# Editing an antibody Fv against methionine–tRNA ligase

Target, methionine–tRNA ligase: MPLPEINLEDFQKIDLRVGEILAVERLEGTNKLLVLQVNLGDEERTLVAGLAPYYSPEEMVGKKIIVLANLKPANIRGIKSQGMLLAADDGQGTVSFLTLNRDMPPGSKVR

Starting Fv, numbered sequentially along each chain: VH: QVQLQQSGAELSKPGASVKMSCKASGYTSIIYQFHWIKQRPGQGLEWIGYIRIFSGQTEYNQNFKDKATLTADKSSSTAYMELSSLTSEDSAVYYCARLKYSIDYWGQGTTLTVSS VL: DIQLTQSPSSLAVSAGDNVTMSCKSSQSLKDKFDGGNSLAWYQQKPGQSPKLLIYWGYTRYSGVPDRFTGSGSGTDFTLTISRVQVEDLAIYYCHQAYSTNTFGGGTKLEIK

Here is the predicted structure of the unmutated complex.
Amino acid sequence: MPLPEINLEDFQKIDLRVGEILAVERLEGTNKLLVLQVNLGDEERTLVAGLAPYYSPEEMVGKKIIVLANLKPANIRGIKSQGMLLAADDGQGTVSFLTLNRDMPPGSKVR
Amino acid sequence: QVQLQQSGAELSKPGASVKMSCKASGYTSIIYQFHWIKQRPGQGLEWIGYIRIFSGQTEYNQNFKDKATLTADKSSSTAYMELSSLTSEDSAVYYCARLKYSIDYWGQGTTLTVSS
Amino acid sequence: DIQLTQSPSSLAVSAGDNVTMSCKSSQSLKDKFDGGNSLAWYQQKPGQSPKLLIYWGYTRYSGVPDRFTGSGSGTDFTLTISRVQVEDLAIYYCHQAYSTNTFGGGTKLEIK
């Protein structure tokens, strides 16, 4: 049931950063997709996330998130997604994206 | 009600540069990519690249990365394309087009003639 | 880069005929997130800018007559025009946005 153990060096391969949501729009014609513009400090990125059932665009703008920044980019419905927002899922219809209990600048490393 | 207004026809000499514009009237969104597409007389459509006006982010067709430079002015909702080191091969109609989910709205085109 | 191969390069039909044209991709255009296909079809009438007909493989753009139908998935896509009309004289292009952007070479439709 649990995933296999990994070494610390395996975790060190993933680049997690604090992001700030600058703008959010629904991708019309889909049930689940939001398009996010995210500030990572030195750059801005576009993320596509399956959060539309759980969040309105208005409530997400300005929030801090945790971004997997070194995921290979993928085009989703013609929109290039440059990373992944991390979220928790209880398996019972609730999804909550990860944030910070104390504020940190966009681009801060997560370890 | 979005309209793409492209700048007028250009007549240029070989070796020169030209900068053309595409003004989006109306509302802009973070989804929008503004694409540039080349079409020589009697030929097909050739993708040059795009820019996101909101962020300034660009992506280029590798064949055009040394030919075209894409910029934008967010405050005026205007995208620009500069073509450098012009040759007769650059004589074409250049379209500016908006992508929301796919390229769904095209400007009228800017005709460039490079006299040889 | 992804290559799109359209066939036939041209065809001529009578008004009222049904026509089918093909777009084949060198790689699958089906994304892993929700299975959407980043393929579109465009119509370019003589002297005009292209117009979007179909996006995401089969979704008809607003205002496009229902006689235009997109189908297929992955690497093989088809545009079908039922009961062709004289005003359908055009070159039809497919386009992918799965990885960068690519247009196909076009299929020229003539009405005899």
């Amino acid at each position: 049931m649990p995933l296999p153990e990994i070494n610390l060096e395996d975790f060190q391969k993933i680049d997690l950063r604090v992001g700030e949501i600058l703008a959010v729009e629904r991708l019309e014609g889909t049930n689940k997709l939001l398009v996010l513009q995210v500030n990572l400090g030195d750059e801005e990125r576009t993320l596509v996330a399956g959060l539309a059932p759980y969040y309105s665009p208005e409530e997400m703008v300005g929030k801090k998130i945790i971004v997997l920044a070194n995921l290979k980019p993928a085009n989703i419905r013609g929109i290039k997604s440059q990373g992944m927002l991390l979220a928790a899922d209880d398996g019972q219809g609730t999804v909550s994206f990860l944030t910070l209990n104390r504020d940190m600048p966009p681009g801060s490393k997560v370890r | 009600q979005v309209q793409l207004q492209q700048s007028g026809a250009e007549l240029s000499k070989p070796g020169a540069s030209v900068k053309m514009s595409c003004k989006a009237s109306g509302y802009t969104s973070i989804i929008y990519q503004f694409h540039w597409i080349k079409q020589r007389p009697g030929q097909g459509l050739e993708w040059i690249g795009y820019i996101r006006i909101f962020s300034g982010q660009t992506e280029y067709n590798q064949n055009f990365k040394d030919k075209a430079t894409l910029t934008a002015d967010k405050s005026s909702s205007t995208a620009y394309m500069e073509l450098s080191s012009l040759t007769s091969e650059d004589s074409a109609v250049y379209y500016c087009a908006r992508l929301k989910y796919s390229i769904d709205y095209w400007g009228q085109g800017t005709t460039l003639t490079v006299s040889s | 880069d992804i290559q799109l191969t359209q066939s036939p390069s041209s065809l001529a039909v009578s008004a009222g005929d049904n026509v089918t044209m093909s777009c084949k991709s060198s790689q699958s255009l089906k994304d892993k997130f929700d299975g959407g296909n980043s393929l579109a079809w465009y119509q370019q009438k003589p002297g005009q800018s292209p117009k979007l007909l179909i996006y995401w493989g089969y979704t008809r753009y607003s205002g496009v007559p229902d006689r235009f139908t997109g189908s297929g998935s992955g690497t093989d896509f088809t545009l079908t025009i039922s009961r062709v009309q004289v005003e359908d004289l055009a070159i039809y292009y497919c386009h992918q946005a799965y990885s960068t952007n690519t247009f196909g070479g076009g299929t020229k439709l003539e009405i005899k």

All structures and binding effects here are computed, not measured.

## Around target Glu25 and Asn75–Gly78

The first mutant combines heavy-chain Ile30Tyr and Leu99Tyr with light-chain Asp31Glu. Ile30 in CDR-H1 packs against target Ala23 and Gln37, while Leu99 grazes target Gly78 and Ile79, and Asp31 grazes target Asn75–Arg77. This mutant is predicted to bind far less tightly than the starting design. It has no reliable pose, perhaps because the larger side chains crowd the interface.

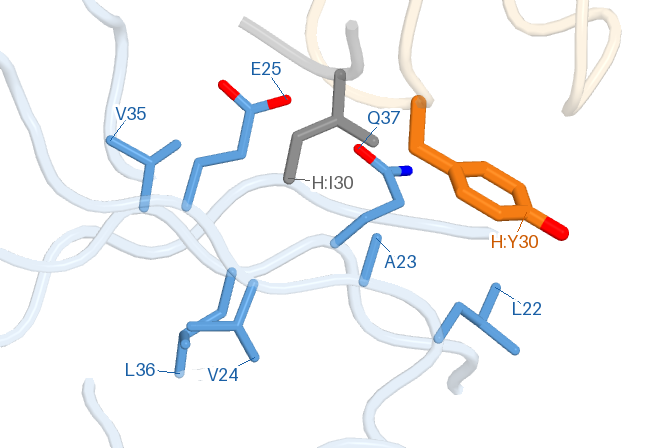
Heavy-chain Ile30Tyr near target Ala23 and Gln37, with the old side chain gray, the new one orange and target residues blue. Dashes in these pictures mark polar contacts in a single prediction; only those that persist from model to model count as bonds in the text.

Light-chain Gly36Leu and Ala97Leu replace a glycine that brushes target Arg77 and an alanine whose backbone hydrogen-bonds to target Asn75. The pair appears highly detrimental to predicted binding. The pose becomes uncertain, suggesting that one or both sites lack room for leucine.

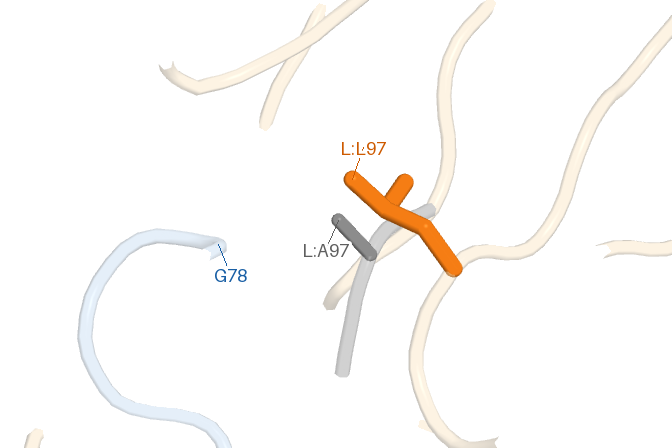
Light-chain Ala97Leu near target Gly78.

Light-chain Asp34Asn alters the CDR-L1 residue salt-bridged to target Arg77, and light-chain Ser99His alters one that skims target Asn75. Next to the starting design, the mutant is expected to bind far worse. No dependable complex emerges, possibly because neutral asparagine cannot keep the salt bridge.

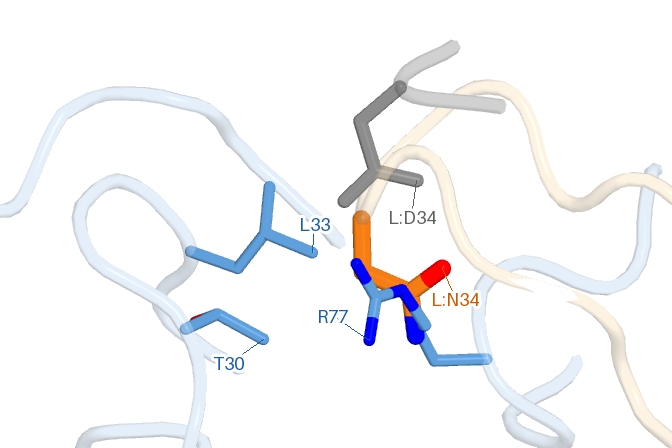
Light-chain Asp34Asn, laid onto the earlier pose, near target Thr30, Leu33 and Arg77.

Heavy-chain Tyr50Arg and light-chain Gly36Asp put charges at sites that only graze target Lys80 and Arg77, respectively. Once they are made, the modelled interaction is severely undermined. Placement is unresolved, but arginine might repel target Lys80, and the light-chain loop may need glycine's flexibility.

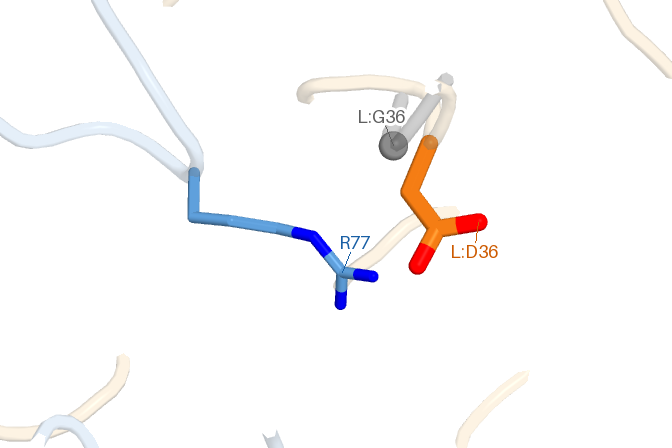
Light-chain Gly36Asp, laid onto the earlier pose, beside target Arg77.

## The target's Glu25–Glu28 stretch and Gln37

Heavy-chain Ser29Leu, Ile30Val and Phe54Tyr come together. Ser29 hydrogen-bonds to target Glu25, Ile30 rests on target Ala23 and Gln37, and Phe54 also rests on Gln37. When these edits are introduced, the predicted complex is much weaker. It has no settled geometry, and losing serine's hydroxyl and trimming isoleucine could both contribute.

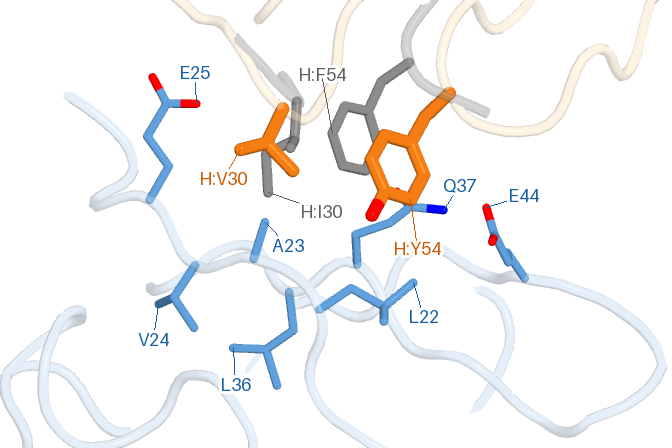
Heavy-chain Ile30Val and Phe54Tyr near target Ala23, Glu25 and Gln37.

Another mutant joins heavy-chain Phe54Tyr and Tyr101Ile with light-chain Phe33Tyr. Phe54 lies against target Gln37 and Phe33 against target Ile76, while Tyr101 in CDR-H3 covers target Leu27 and Glu28 and hydrogen-bonds to the latter. The mutant is computed to bind far less tightly than the starting design. Without a trustworthy pose, the cause remains open.

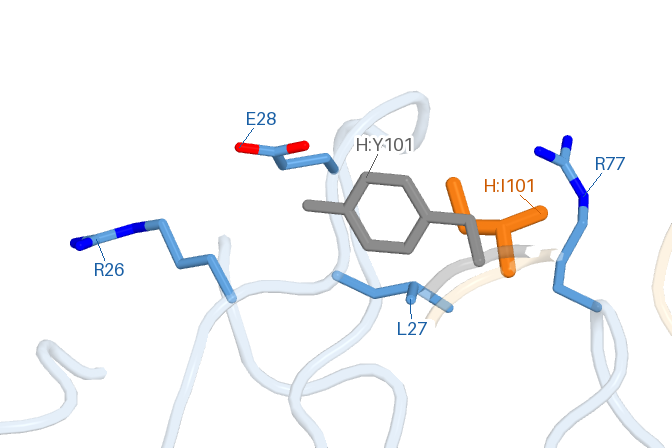
Heavy-chain Tyr101Ile near target Leu27 and Glu28.

Heavy-chain Ile30Leu and Phe54Tyr change two neighbors of target Gln37, and light-chain Asp34Arg changes the salt-bridge partner of target Arg77. The combination appears very damaging to predicted binding. The Fv is not placed reliably, plausibly because the charge reversal sets arginine against arginine.

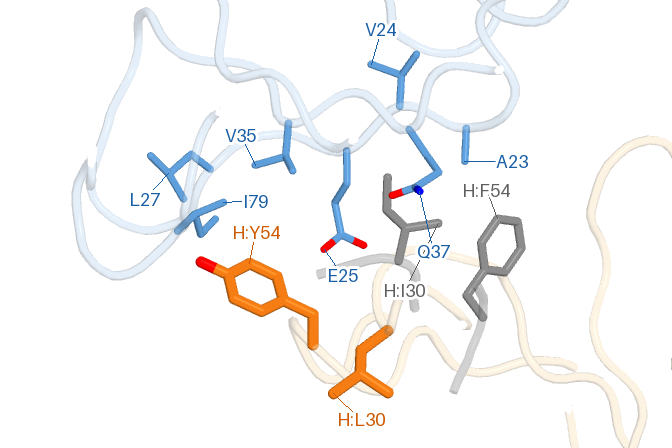
Heavy-chain Ile30Leu and Phe54Tyr near target Ala23, Glu25 and Gln37.

## CDR-H2 and the light-chain rim

Heavy-chain Arg52Gln replaces a residue packed against target Thr46, and light-chain Ser38Tyr replaces one hydrogen-bonded to the backbone of target Gly78. Compared with the starting design, this mutant is predicted to bind much worse. Its pose is uncertain, and a ring may be too large so near the target backbone.

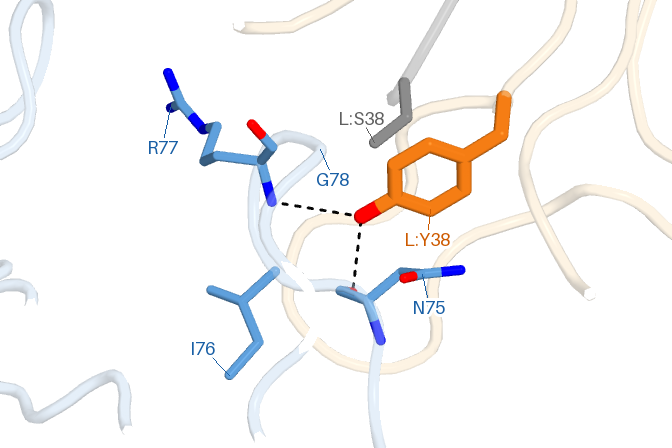
Light-chain Ser38Tyr near target Arg77 and Gly78.

Heavy-chain Ser55Asn and light-chain Ser99Glu alter peripheral serines, the first brushing target Gln37 and Glu44, the second target Asn75. With both made, the predicted interaction is strengthened, and this mutant becomes the best design so far. Asn55 still only brushes Gln37 and Glu99 only Asn75, while heavy-chain Ile30 loses its packing on Gln37. These contacts do not explain the gain.

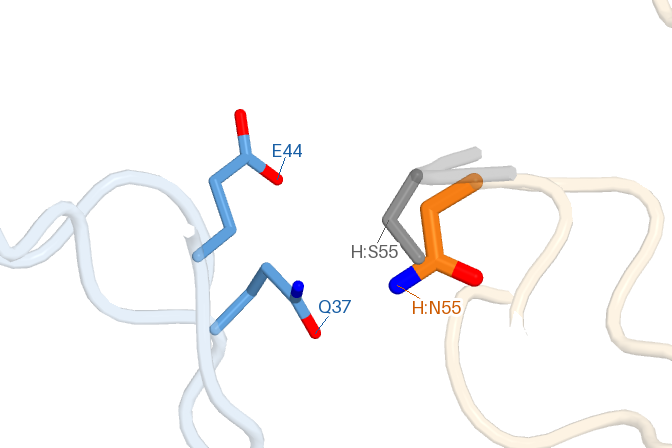
Heavy-chain Ser55Asn near target Gln37 and Glu44.

On that background, light-chain Ser38Glu and Thr100Ile change residues in slight contact with the target, the serine at Arg77 and Gly78 and the threonine at Asn75. When they are introduced, the modelled complex is far weaker. No convincing pose remains, and glutamate may be too long despite its charge complementing Arg77.

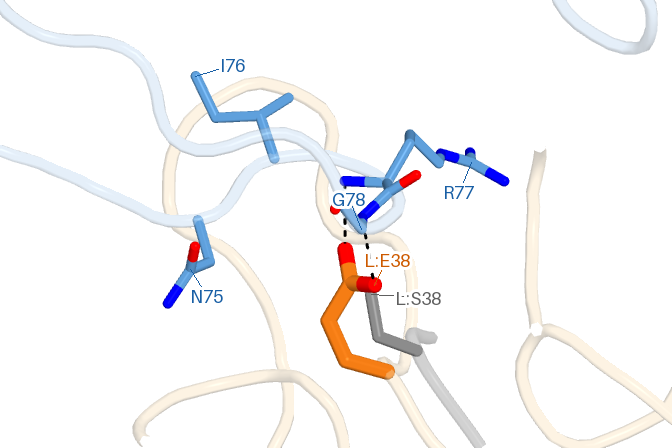
Light-chain Ser38Glu near target Arg77 and Gly78.

Heavy-chain Ile30His and Asn55Tyr accompany light-chain Ser38Trp. Ile30 now packs against target Ala23 and Glu25, with a backbone hydrogen bond to Glu25. Asn55 skims target Gln37, and Ser38 skims target Arg77 and Gly78. This mutant is expected to bind far less tightly than the best design so far. Its placement is unclear, and three new rings may exceed the available space.

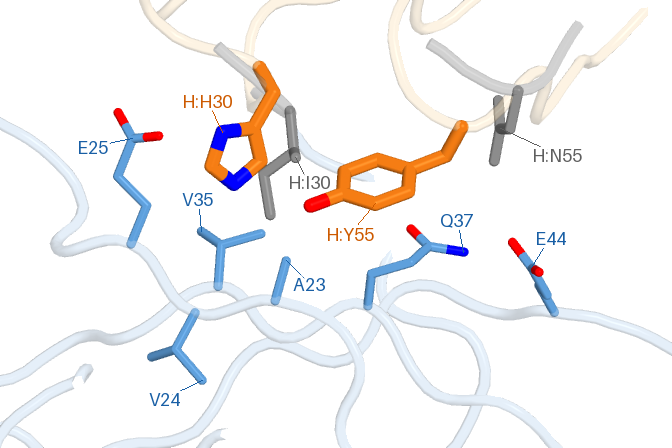
Heavy-chain Ile30His and Asn55Tyr near target Ala23, Glu25 and Gln37.

## Around target Leu27, Thr46 and Ile76

Heavy-chain Lys100Arg is combined with light-chain Asp31Asn and Tyr98His. Lys100 has no steady target contact at this stage, Asp31 grazes target Asn75–Arg77, and the Tyr98 backbone hydrogen-bonds to target Asn75. The set appears beneficial to predicted binding and is carried forward. Arg100 brushes target Leu27, Asn31 packs against target Ile76, and His98 keeps the backbone bond. Light-chain Phe33 gains contact with target Leu33, Ala49 and Gly50, so better seating of CDR-L1 may explain the gain, though no edit is isolated.

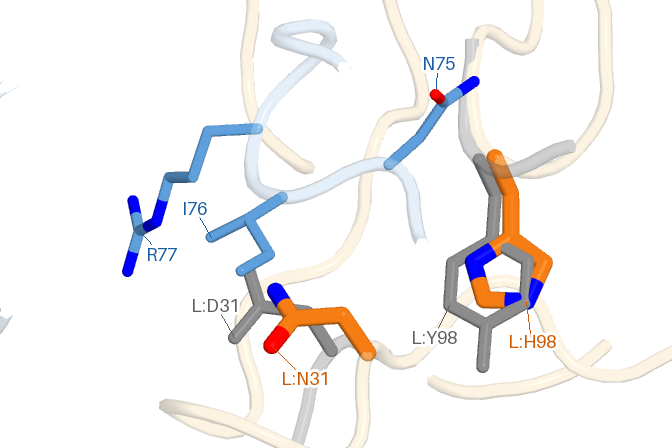
Light-chain Asp31Asn and Tyr98His near target Asn75, Ile76 and Arg77.

Heavy-chain Arg52Asn and Tyr101Leu come with light-chain Ser38Thr. Arg52 packs against and hydrogen-bonds to target Thr46, Tyr101 rests on target Glu28, and Ser38 grazes target Arg77 and Gly78. Next to the best design so far, this mutant is predicted to bind better, and it takes over that role.

Asn52 keeps the hydrogen bond, Leu101 only skims target Leu27 and Glu28, and Thr38 packs against Arg77. Heavy-chain Ile31 trades target Glu25 and Leu27 for Ile79, heavy-chain Gln33 bonds to the target Lys80 backbone, and heavy-chain Phe54 meets target Glu44. Light-chain Asn31 loses its packing on target Ile76. The shorter heavy-chain side chains may let the Fv settle differently, while threonine adds just one methyl group.

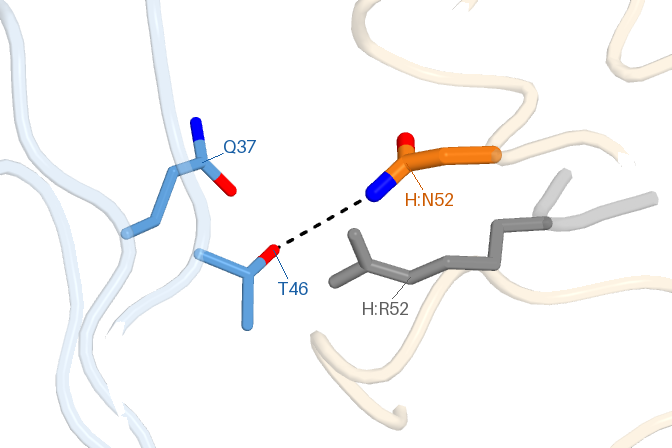
Heavy-chain Arg52Asn near target Gln37 and Thr46.

## Target Gln37, Glu44 and Lys80

Heavy-chain Tyr32Glu and Phe54Tyr replace rings lying against target Gln37 and Glu44, respectively. Once they are made, the computed interaction is undermined, and the pair is dropped. Glu32 holds no steady contact, and Tyr54 shifts to Gln37. In the heavy chain, Asn55 gains hydrogen bonds to target Gln37 and Thr46, and Arg100 gains a salt bridge to target Glu28. However, Gln33, Asn52 and Asn55 lose their bonds to target Lys80, Thr46 and Glu44, respectively, which, with the lost ring, probably outweighs the gains.

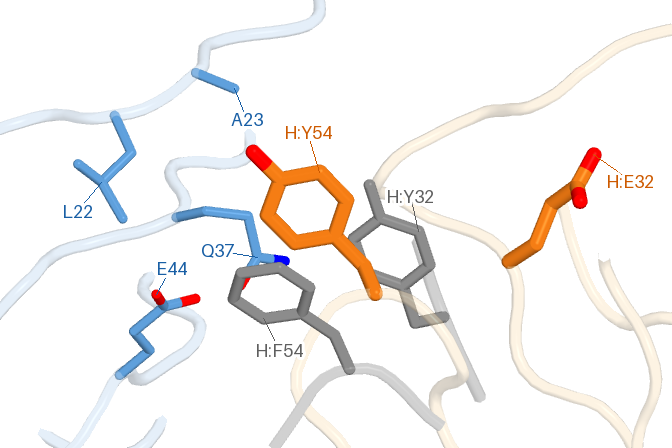
Heavy-chain Phe54Tyr and Tyr32Glu near target Gln37 and Glu44.

Heavy-chain Ile31Phe and Glu59Asn join light-chain Asp34Leu. Ile31 packs against target Val35 and Ile79, while Glu59 and Asp34 form salt bridges with target Lys80 and Arg77, respectively. When these edits are introduced, the predicted complex is much weaker. No reliable pose is found, plausibly because both ion pairs are removed.

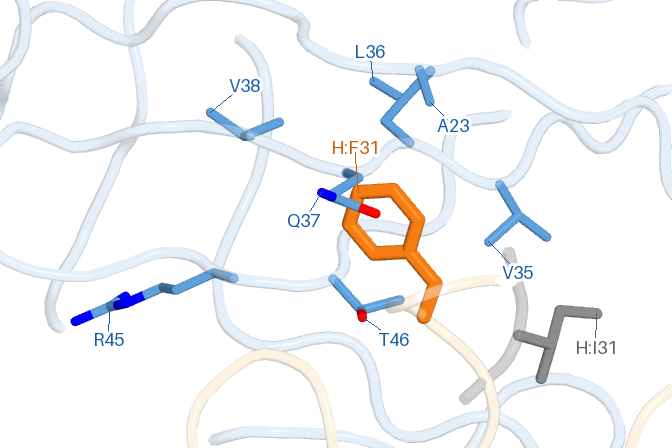
Heavy-chain Ile31Phe, laid onto the earlier pose, near target Val35 and Gln37.

Heavy-chain Tyr50Asp, Phe54Tyr and Glu59Arg all lie in CDR-H2. Tyr50 brushes target Lys80, Phe54 rests on target Glu44, and Glu59 pairs with Lys80. The mutant is predicted to bind far less tightly than the best design so far. Asp50 makes no lasting contact, Tyr54 adds a hydrogen bond to Glu44, and Arg59 bonds to target Asn75 and lies against Lys80. Heavy-chain Gln57 also bonds to target Gln82, but these additions probably cannot offset replacing a salt bridge with like charges.

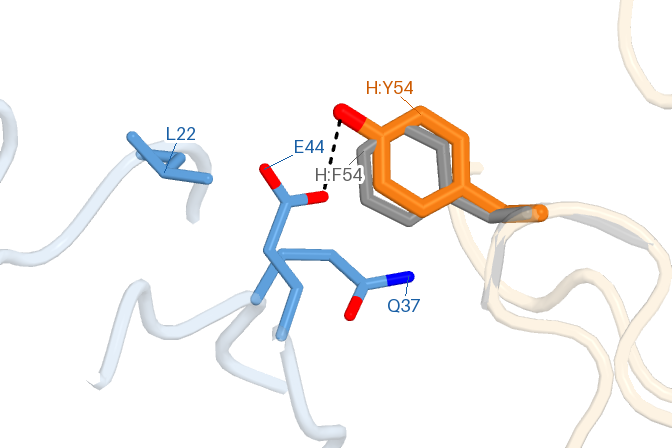
Heavy-chain Phe54Tyr near target Gln37 and Glu44.

## What the predictions favor

The best design overall carries heavy-chain Arg52Asn, Ser55Asn, Lys100Arg and Tyr101Leu, and light-chain Asp31Asn, Ser38Thr, Tyr98His and Ser99Glu. It has a confidently modelled interface and is predicted to bind far better than the starting design.

Its sequence: VH: QVQLQQSGAELSKPGASVKMSCKASGYTSIIYQFHWIKQRPGQGLEWIGYINIFNGQTEYNQNFKDKATLTADKSSSTAYMELSSLTSEDSAVYYCARLRLSIDYWGQGTTLTVSS VL: DIQLTQSPSSLAVSAGDNVTMSCKSSQSLKNKFDGGNTLAWYQQKPGQSPKLLIYWGYTRYSGVPDRFTGSGSGTDFTLTISRVQVEDLAIYYCHQAHETNTFGGGTKLEIK

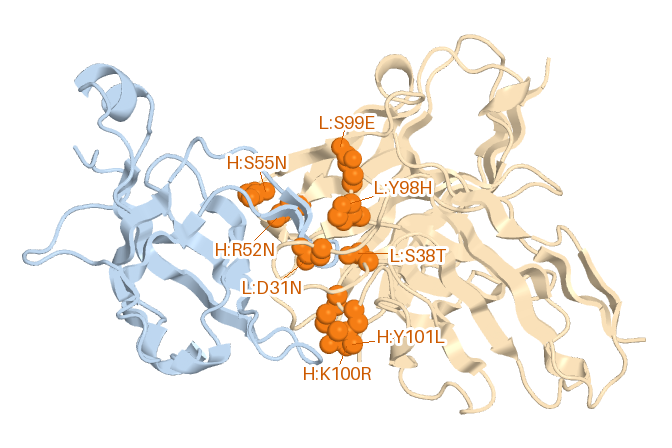
The whole final complex, with the target pale blue, the binder pale orange and side chains that differ from the start as orange spheres.

Because every mutant combines edits, preferences at single positions are inferences. The predictions favor acidic partners for target Arg77 and Lys80, supplied by light-chain Asp34 and heavy-chain Glu59. They favor branched hydrophobic side chains at heavy-chain 30, 31 and 99, covering target Ala23–Glu25, Val35 and Ile79. Aromatic rings suit the other surfaces: heavy-chain Tyr32 and Phe54 on target Gln37 and Glu44, light-chain Phe33 on target Leu33, Gly50 and Ile76, and light-chain Trp56 on target Leu27, Gly29, Thr30 and Arg77.

Compact polar residues complete the interface. Heavy-chain Ser29, Asn52 and Asn55 hydrogen-bond to target Glu25, Thr46 and the Glu44 backbone, respectively, and heavy-chain Gln33 to the backbone of target Gly78 and Lys80. Light-chain Thr38 fits against target Arg77, while the backbone of light-chain Ala97 and Thr100 holds target Asn75.

The predictions argue against neutralizing or reversing either acidic partner, replacing heavy-chain Ile30 or light-chain Gly36, or putting a long or bulky side chain at light-chain 38. Heavy-chain Phe54Tyr occurs only in mutants predicted to bind worse, even when its hydroxyl finds a partner.